# Reading a nanobody interface, edit by edit

The target was a DUF86 domain-containing protein from Archaea.

Target sequence: MSKRTPELFVQDMLEAIEKIERYTSSIEDLEDFMREDMVVDAVLRNLEIIGEAAKNIPEDLRSKYGEIPWKRVVGLRNVVIHGYFAVDLEVVWVIVKRQLPELKEVLLKMMEELERSENK

Starting nanobody, numbered sequentially along its chain: QVQLVETGGGLVQPGGSLRLSCTASGYTSDDYVDNWVRQAPGKGLEWLSGINADGSTTYYVDSVKGRFTISRDNAKNTLYLQMNSLQPDDTAVYFCARTEIGGFLDIRKYWGQGTQVTVSS

The predicted pose of the binder on its target:
Amino acid sequence: MSKRTPELFVQDMLEAIEKIERYTSSIEDLEDFMREDMVVDAVLRNLEIIGEAAKNIPEDLRSKYGEIPWKRVVGLRNVVIHGYFAVDLEVVWVIVKRQLPELKEVLLKMMEELERSENK
Amino acid sequence: QVQLVETGGGLVQPGGSLRLSCTASGYTSDDYVDNWVRQAPGKGLEWLSGINADGSTTYYVDSVKGRFTISRDNAKNTLYLQMNSLQPDDTAVYFCARTEIGGFLDIRKYWGQGTQVTVSS
């Protein structure tokens, strides 16, 4: 039984969140974010990566962490595919600044639990 | 679900004005932004203007600043685009679109069916 494969996808999600945090660490408000085309592109790509990684986590494991809204997390893949408008960055900014930190906390707990199970 | 319906398109002469309306119906959260987007014949989508849910912040692409004004009337659930000094290259189908955070990490996008604006002498 290999729990290390699900751990890799959880780690991918955590790394993408950490990249988003790093890329936006010096950006103070939405107007500055909207002007940083490379940062915006990098944030959108990492939101897609979060969704792709979440899709690869097995359903039976996802069901054990029901406080994570897995369908919505997987849906982040589609934020890039369905088009992008300058004002939609306000919505992206809210997700980055208010919602991703909460997701990160739950994923860190999930990773700790998976690592403890693997070390037994 | 949100439904968006645009009205107010039509034929105008160069230099004329039109006001587009977009009426929203159905359930919506308070966390959304509304946009006007157009598609000229044979072209891709072009974003024009956006406004946040309480109307406190507005955005415009540079090419329409000073000519187009976005506004909203939340008592009527209606979004407006006032278009002045219209020129033939403003001819397009105009769409309203809403991007909504429907819940935690839940981005939802809704589109109207579009309204035709034709600027021709």

All structures and binding outcomes here were predicted by computer, and none was measured in an experiment.

## Trial 1: L105R

For L105R, in the binder's CDR3 loop, predicted binding was far lower than for the starting design. L105 had made a backbone hydrogen bond to target Q99, whereas the variant could not be placed reliably. Arginine could supply the same backbone bond, so its long, charged side chain was the likely problem. The starting design remained the running best.

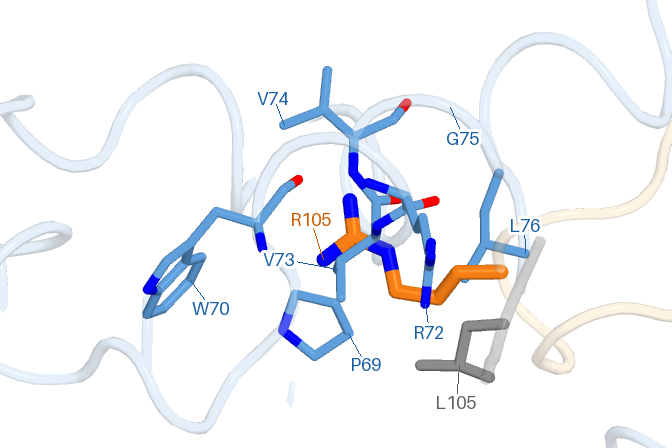
L105R laid onto the earlier pose, with the old side chain gray, the new one orange, and target residues including R72, V73 and L76 blue. Here and below, any dashes link polar atoms that lie close in one sampled model; the text counts only contacts that most of the models share.

## Trial 2: Y59F

Y59F, in CDR2, left the modelled complex about as stable as the running best and was not kept. Tyrosine had rested against target M34 and V87, while phenylalanine retained only M34. Binder V33 also lost touch with target V87. Neither the hydroxyl nor those contacts seemed essential.

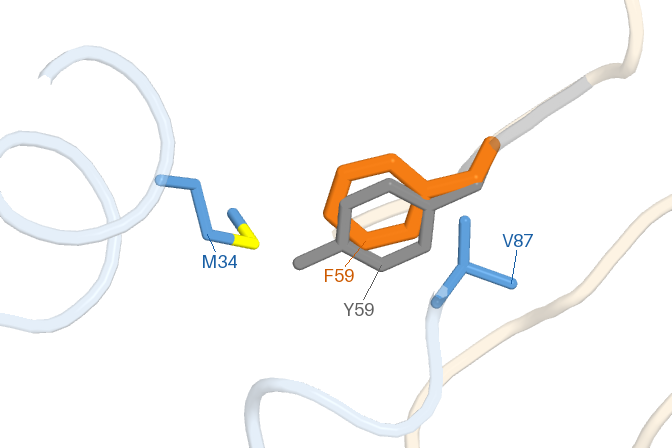
Y59F beside target M34 and V87, with the old binder laid onto the new pose.

## Trial 3: I101Q

I101Q, in CDR3, appeared inconsequential for predicted binding and was set aside. Isoleucine's nonpolar contacts with target V91 and V94 gave way to a hydrogen bond with target Q99. Hydrogen bonds also formed between binder Y59 and target E90, and between the binder's F104 backbone and target R72. The polar gains may have offset the lost packing.

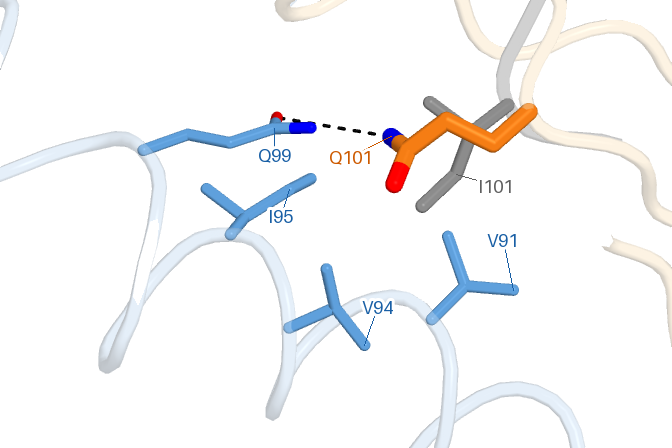
I101Q with target V91, V94, I95 and Q99.

## Trial 4: N52F

For N52F, in CDR2, computed binding held steady, and the running best stood. Asparagine had only grazed target E90, and phenylalanine found no consistent partner. The binder shifted, loosening its contacts with target F85 and V87 while gaining others with L30, R35 and E90. A larger hydrophobic group probably offered little with no surface to cover.

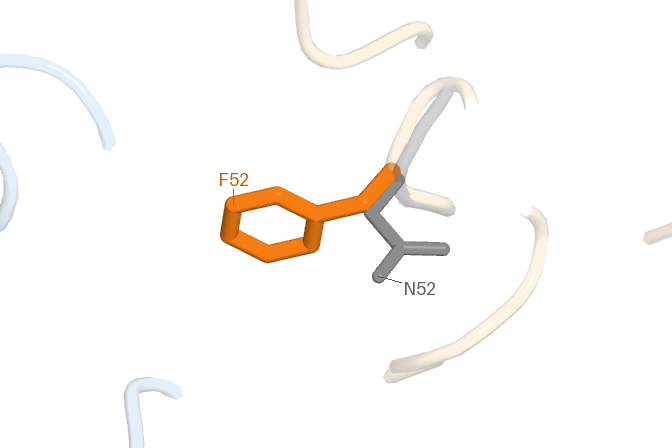
N52F, with the old binder laid onto the new pose and no target residue near enough to draw.

## Trial 5: V33I

V33I, in CDR1, stabilized the predicted complex and became the running best. Valine had touched target V87 and E90, while isoleucine, one carbon larger, touched only E90.

The binder also settled differently. Its framework residue W47 left target F85 and met M34, its L45 reached target F85, and its D62 formed a salt bridge with target R35. Binder Y59 lost target M34 and V87. Since isoleucine gained no partner of its own, the benefit may have come from this repositioning.

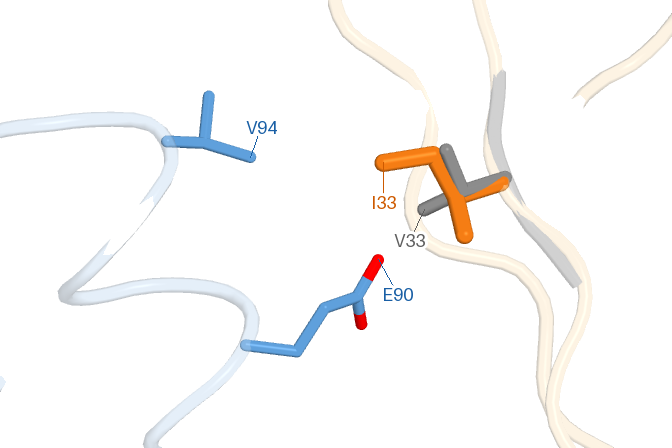
V33I near target E90 and V94, with the old binder laid onto the new pose.

## Trial 6: L105F

L105F appeared to make little difference to predicted binding and was not carried forward. In the running best, L105 now lay against target P69, R72, V73, I95 and Q99. Phenylalanine covered much the same patch, exchanging target I95 for L76 and L103 and losing the backbone hydrogen bond to Q99. The site evidently had room for either hydrophobic side chain.

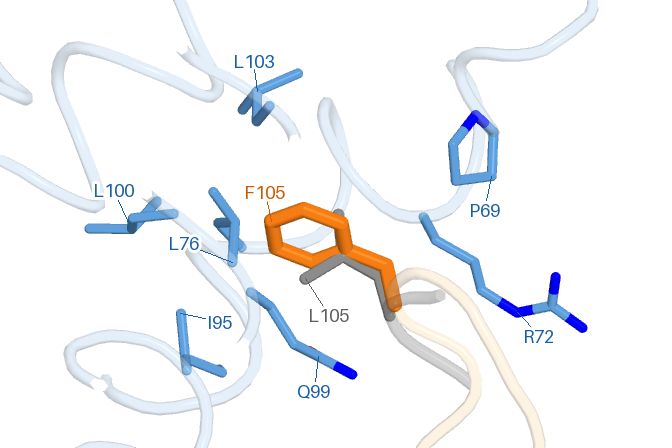
L105F among target P69, R72, L76, I95, Q99 and L103.

## Trial 7: I107K

For I107K, in CDR3, expected binding was far lower, and the edit was dropped. I107 had sat against target V91 and I95, but no dependable binding arrangement emerged with lysine. Pressing a charge against these nonpolar helix residues would probably strip away its water without supplying a partner in return.

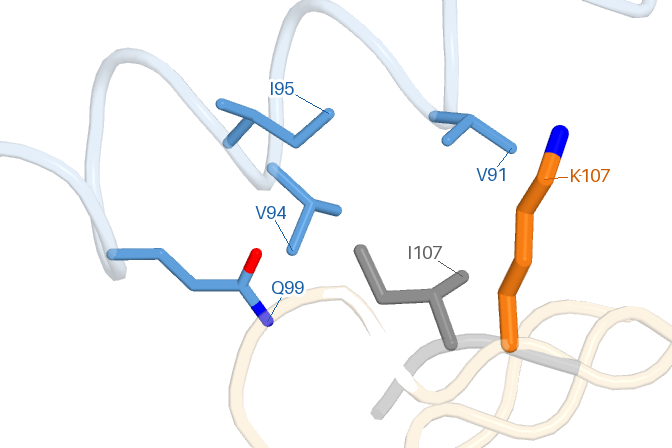
I107K with target V91, V94, I95 and Q99.

## Trial 8: L105Q

L105Q destabilized the modelled complex, so leucine stayed. Glutamine kept the backbone hydrogen bond to target Q99, bonded to the backbone of target G75 and touched L76, but it lost leucine's broad packing. Binder F104 picked up target R72, V73 and L76 without rescuing the result. Nonpolar coverage at position 105 seemed worth more than an added hydrogen bond.

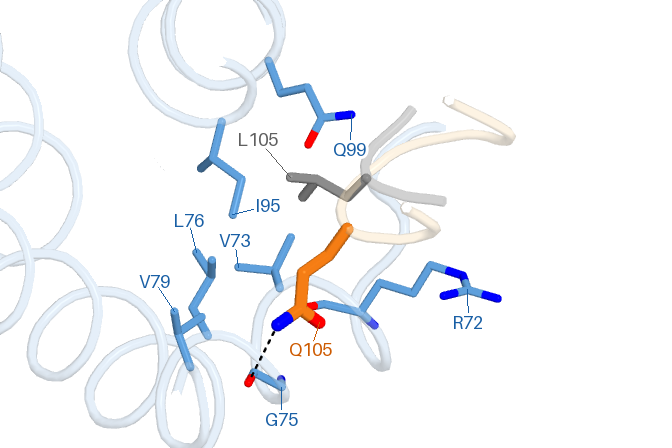
L105Q with target R72, V73, G75, L76, I95 and Q99.

## Trial 9: T99Y

T99Y, in CDR3, appeared neutral for computed binding and was not retained. Threonine had touched and hydrogen-bonded to target E90. Tyrosine instead leaned on target V87 and V91, while binder I107 lost contact with target I95. The ring's new packing may have roughly repaid those losses.

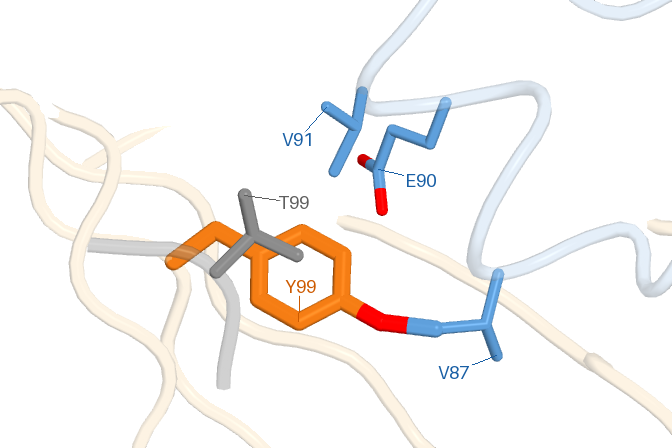
T99Y beside target V87, E90 and V91.

## Trial 10: G103Q + K109W

For G103Q + K109W, both in CDR3, predicted binding was lower, and neither edit was kept. Binder position 103 stayed peripheral, brushing target Q99 as glycine and also R72 as glutamine. K109 had formed salt bridges with target D88 and E90, which tryptophan traded for contact with V91. Losing that charge pairing was a plausible cause, although the simultaneous loss of a flexible glycine could also have mattered.

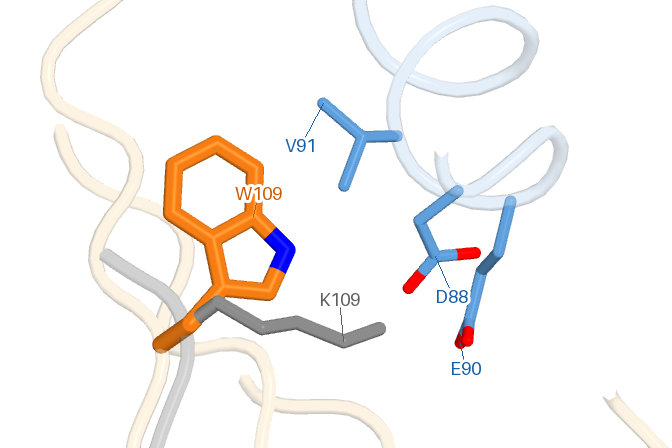
K109W with target D88, E90 and V91.

## Trial 11: F104H + L105G

F104H + L105G greatly destabilized the predicted complex and was discarded. F104 had covered target P69, Q99, E102 and L103, next to the patch occupied by binder L105. The variant had no trustworthy placement. Histidine is more polar than phenylalanine, and glycine removes a side chain while loosening the backbone, so the pair probably dismantled much of the loop's hydrophobic contact. Their separate shares could not be judged.

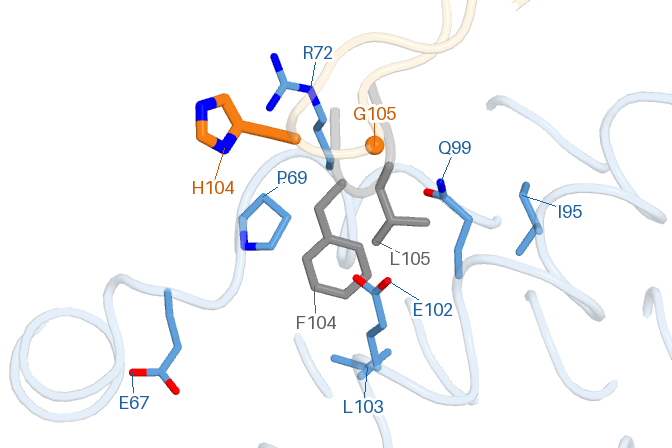
F104H + L105G laid onto the earlier pose, near target P69, R72, I95, Q99, E102 and L103.

## Trial 12: F104L + D106Y

F104L + D106Y, both in CDR3, appeared beneficial to predicted binding and joined V33I in the running best. L104 kept phenylalanine's contacts with target P69, Q99, E102 and L103. Y106 gave up aspartate's salt bridge to target R72, but still lay against that residue and also reached P69. An aromatic ring can offer a broad face to both arginine and proline, which may have helped.

Elsewhere, binder D62 gained a backbone hydrogen bond to target E31 despite their like charges, and binder K65 no longer sat close to the similarly positive target R35. This trial alone could not divide the credit between the edits.

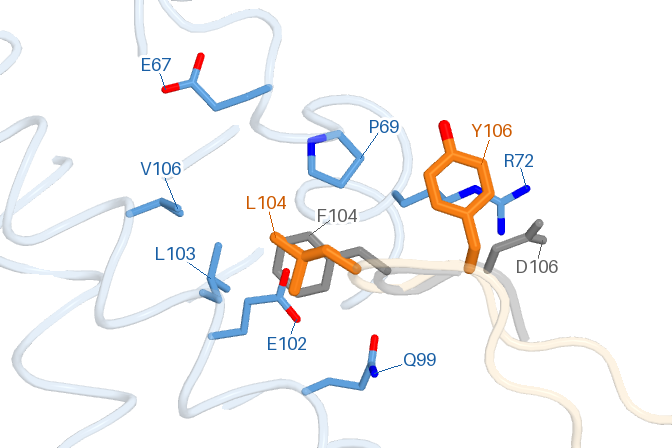
F104L + D106Y with target P69, R72, Q99, E102 and L103.

## Trial 13: L104F

For L104F, modelled binding was about level with the running best, which kept leucine. The restored phenylalanine retained target P69 and E102, exchanged target Q99 and L103 for E67 and V106, and made a backbone hydrogen bond to E102. Because undoing F104L made so little difference, D106Y probably accounted for the preceding gain.

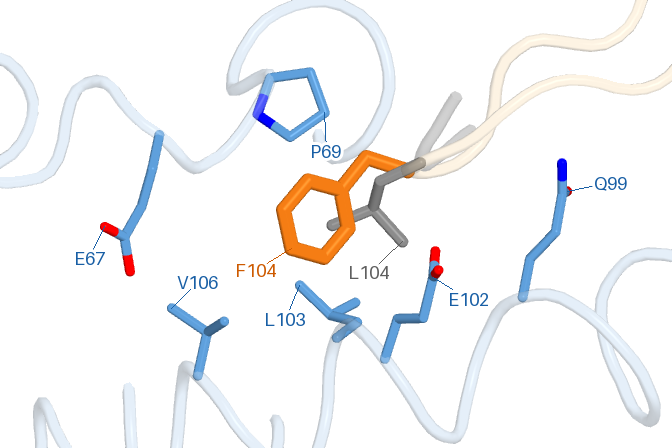
L104F with target E67, P69, Q99, E102, L103 and V106.

## Trial 14: L105D + I107Q

L105D + I107Q severely destabilized the computed complex and was rejected. L105 had contacted target R72, V73, L76 and Q99, while I107 had met target V91, I95 and Q99. No convincing bound structure was obtained for the variant. An acid and an amide were presumably poor substitutes on these largely nonpolar surfaces, though neither edit was tested alone.

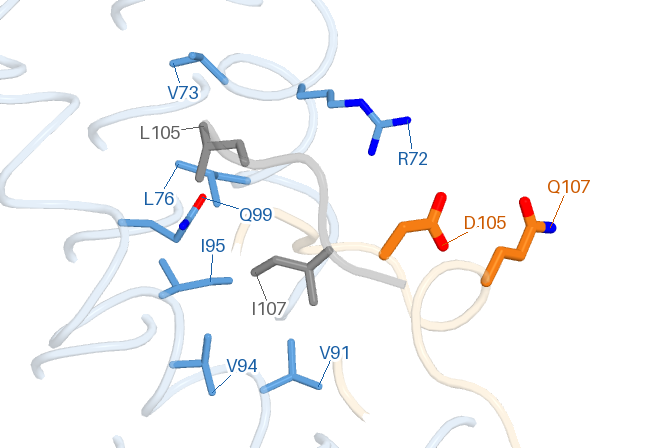
L105D + I107Q laid onto the earlier pose, near target R72, V73, L76, V91, I95 and Q99.

## Trial 15: L104Q

L104Q appeared favorable for predicted binding and entered the running best. Of leucine's packing against target P69, Q99, E102 and L103, glutamine kept only P69. However, its side chain hydrogen-bonded to the backbone of target E67, and its own backbone bonded to target R72 and E102.

Nearby, the backbone bond to target Q99 passed from binder L105 to Y106, which lost target P69, and binder I107 gained target V94. Glutamine may have suited position 104 because polar partners were within reach while L105 still covered the nonpolar patch.

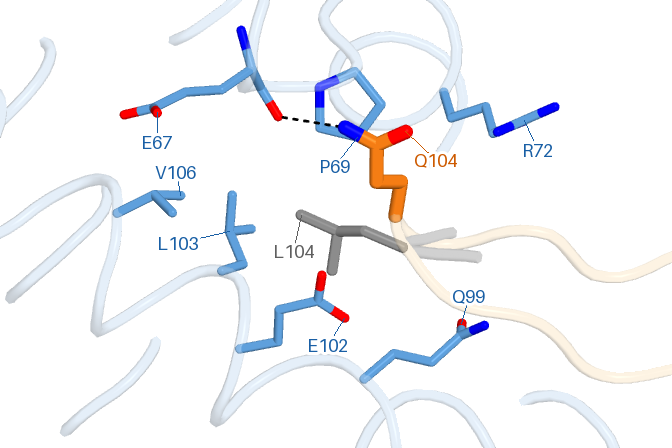
L104Q with target E67, P69, R72, Q99 and E102.

## Trial 16: L105E + I107N

For L105E + I107N, predicted binding was far lower, and the running best was unchanged. L105 had nestled against target P69, R72, L76, Q99 and L103, and I107 against target V91, V94, I95 and Q99. The variant could not be positioned with any certainty. As with L105D + I107Q, the likely cause was placing strongly hydrated groups where hydrophobic side chains had fitted.

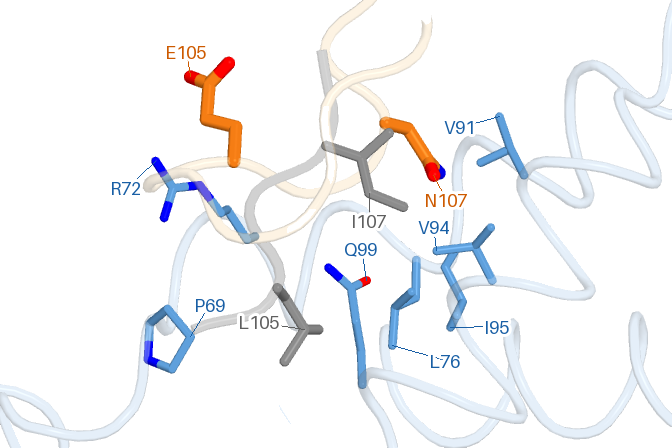
L105E + I107N laid onto the earlier pose, near target P69, R72, L76, V91, V94, I95 and Q99.

## The final design and what the target wants

The overall best came from trial 15 and differed from the start by V33I + F104Q + D106Y. Its predicted binding was far better than that of the starting design, and its interface was modelled with moderate confidence.

Final sequence: QVQLVETGGGLVQPGGSLRLSCTASGYTSDDYIDNWVRQAPGKGLEWLSGINADGSTTYYVDSVKGRFTISRDNAKNTLYLQMNSLQPDDTAVYFCARTEIGGQLYIRKYWGQGTQVTVSS

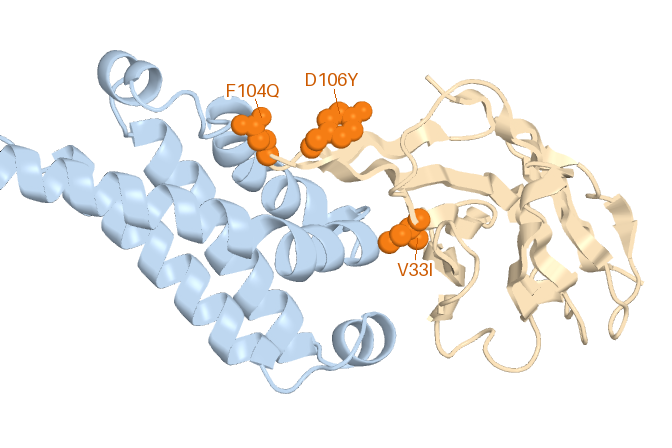
The whole final complex, with the target pale blue, the binder pale orange and the side chains changed by V33I + F104Q + D106Y as orange spheres.

The predictions favored a CDR3 that laid hydrophobic side chains against the target's helices. That meant leucine or phenylalanine at binder position 105, facing target P69, R72 and L76, and isoleucine at 107, facing target V91, V94 and I95. Around this core, they favored glutamine at 104 within reach of the target's E67 backbone, and probably tyrosine at 106 against target R72. Lysine at 109, paired with target D88 and E90, seemed worth keeping, although it was never changed alone.

Outside CDR3, the predictions preferred isoleucine to valine at binder position 33, possibly for how it seated the nanobody. In the final pose, binder W47, Y59 and D62 met the target's L30, E31, M34 and R35 patch. The edits tried at binder positions 52, 59, 99 and 101 made little difference. The clearest thing to avoid was a charged or polar side chain at 105 or 107, since every variant that gave up a sizeable hydrophobic residue at either position had lower predicted binding, usually by a wide margin.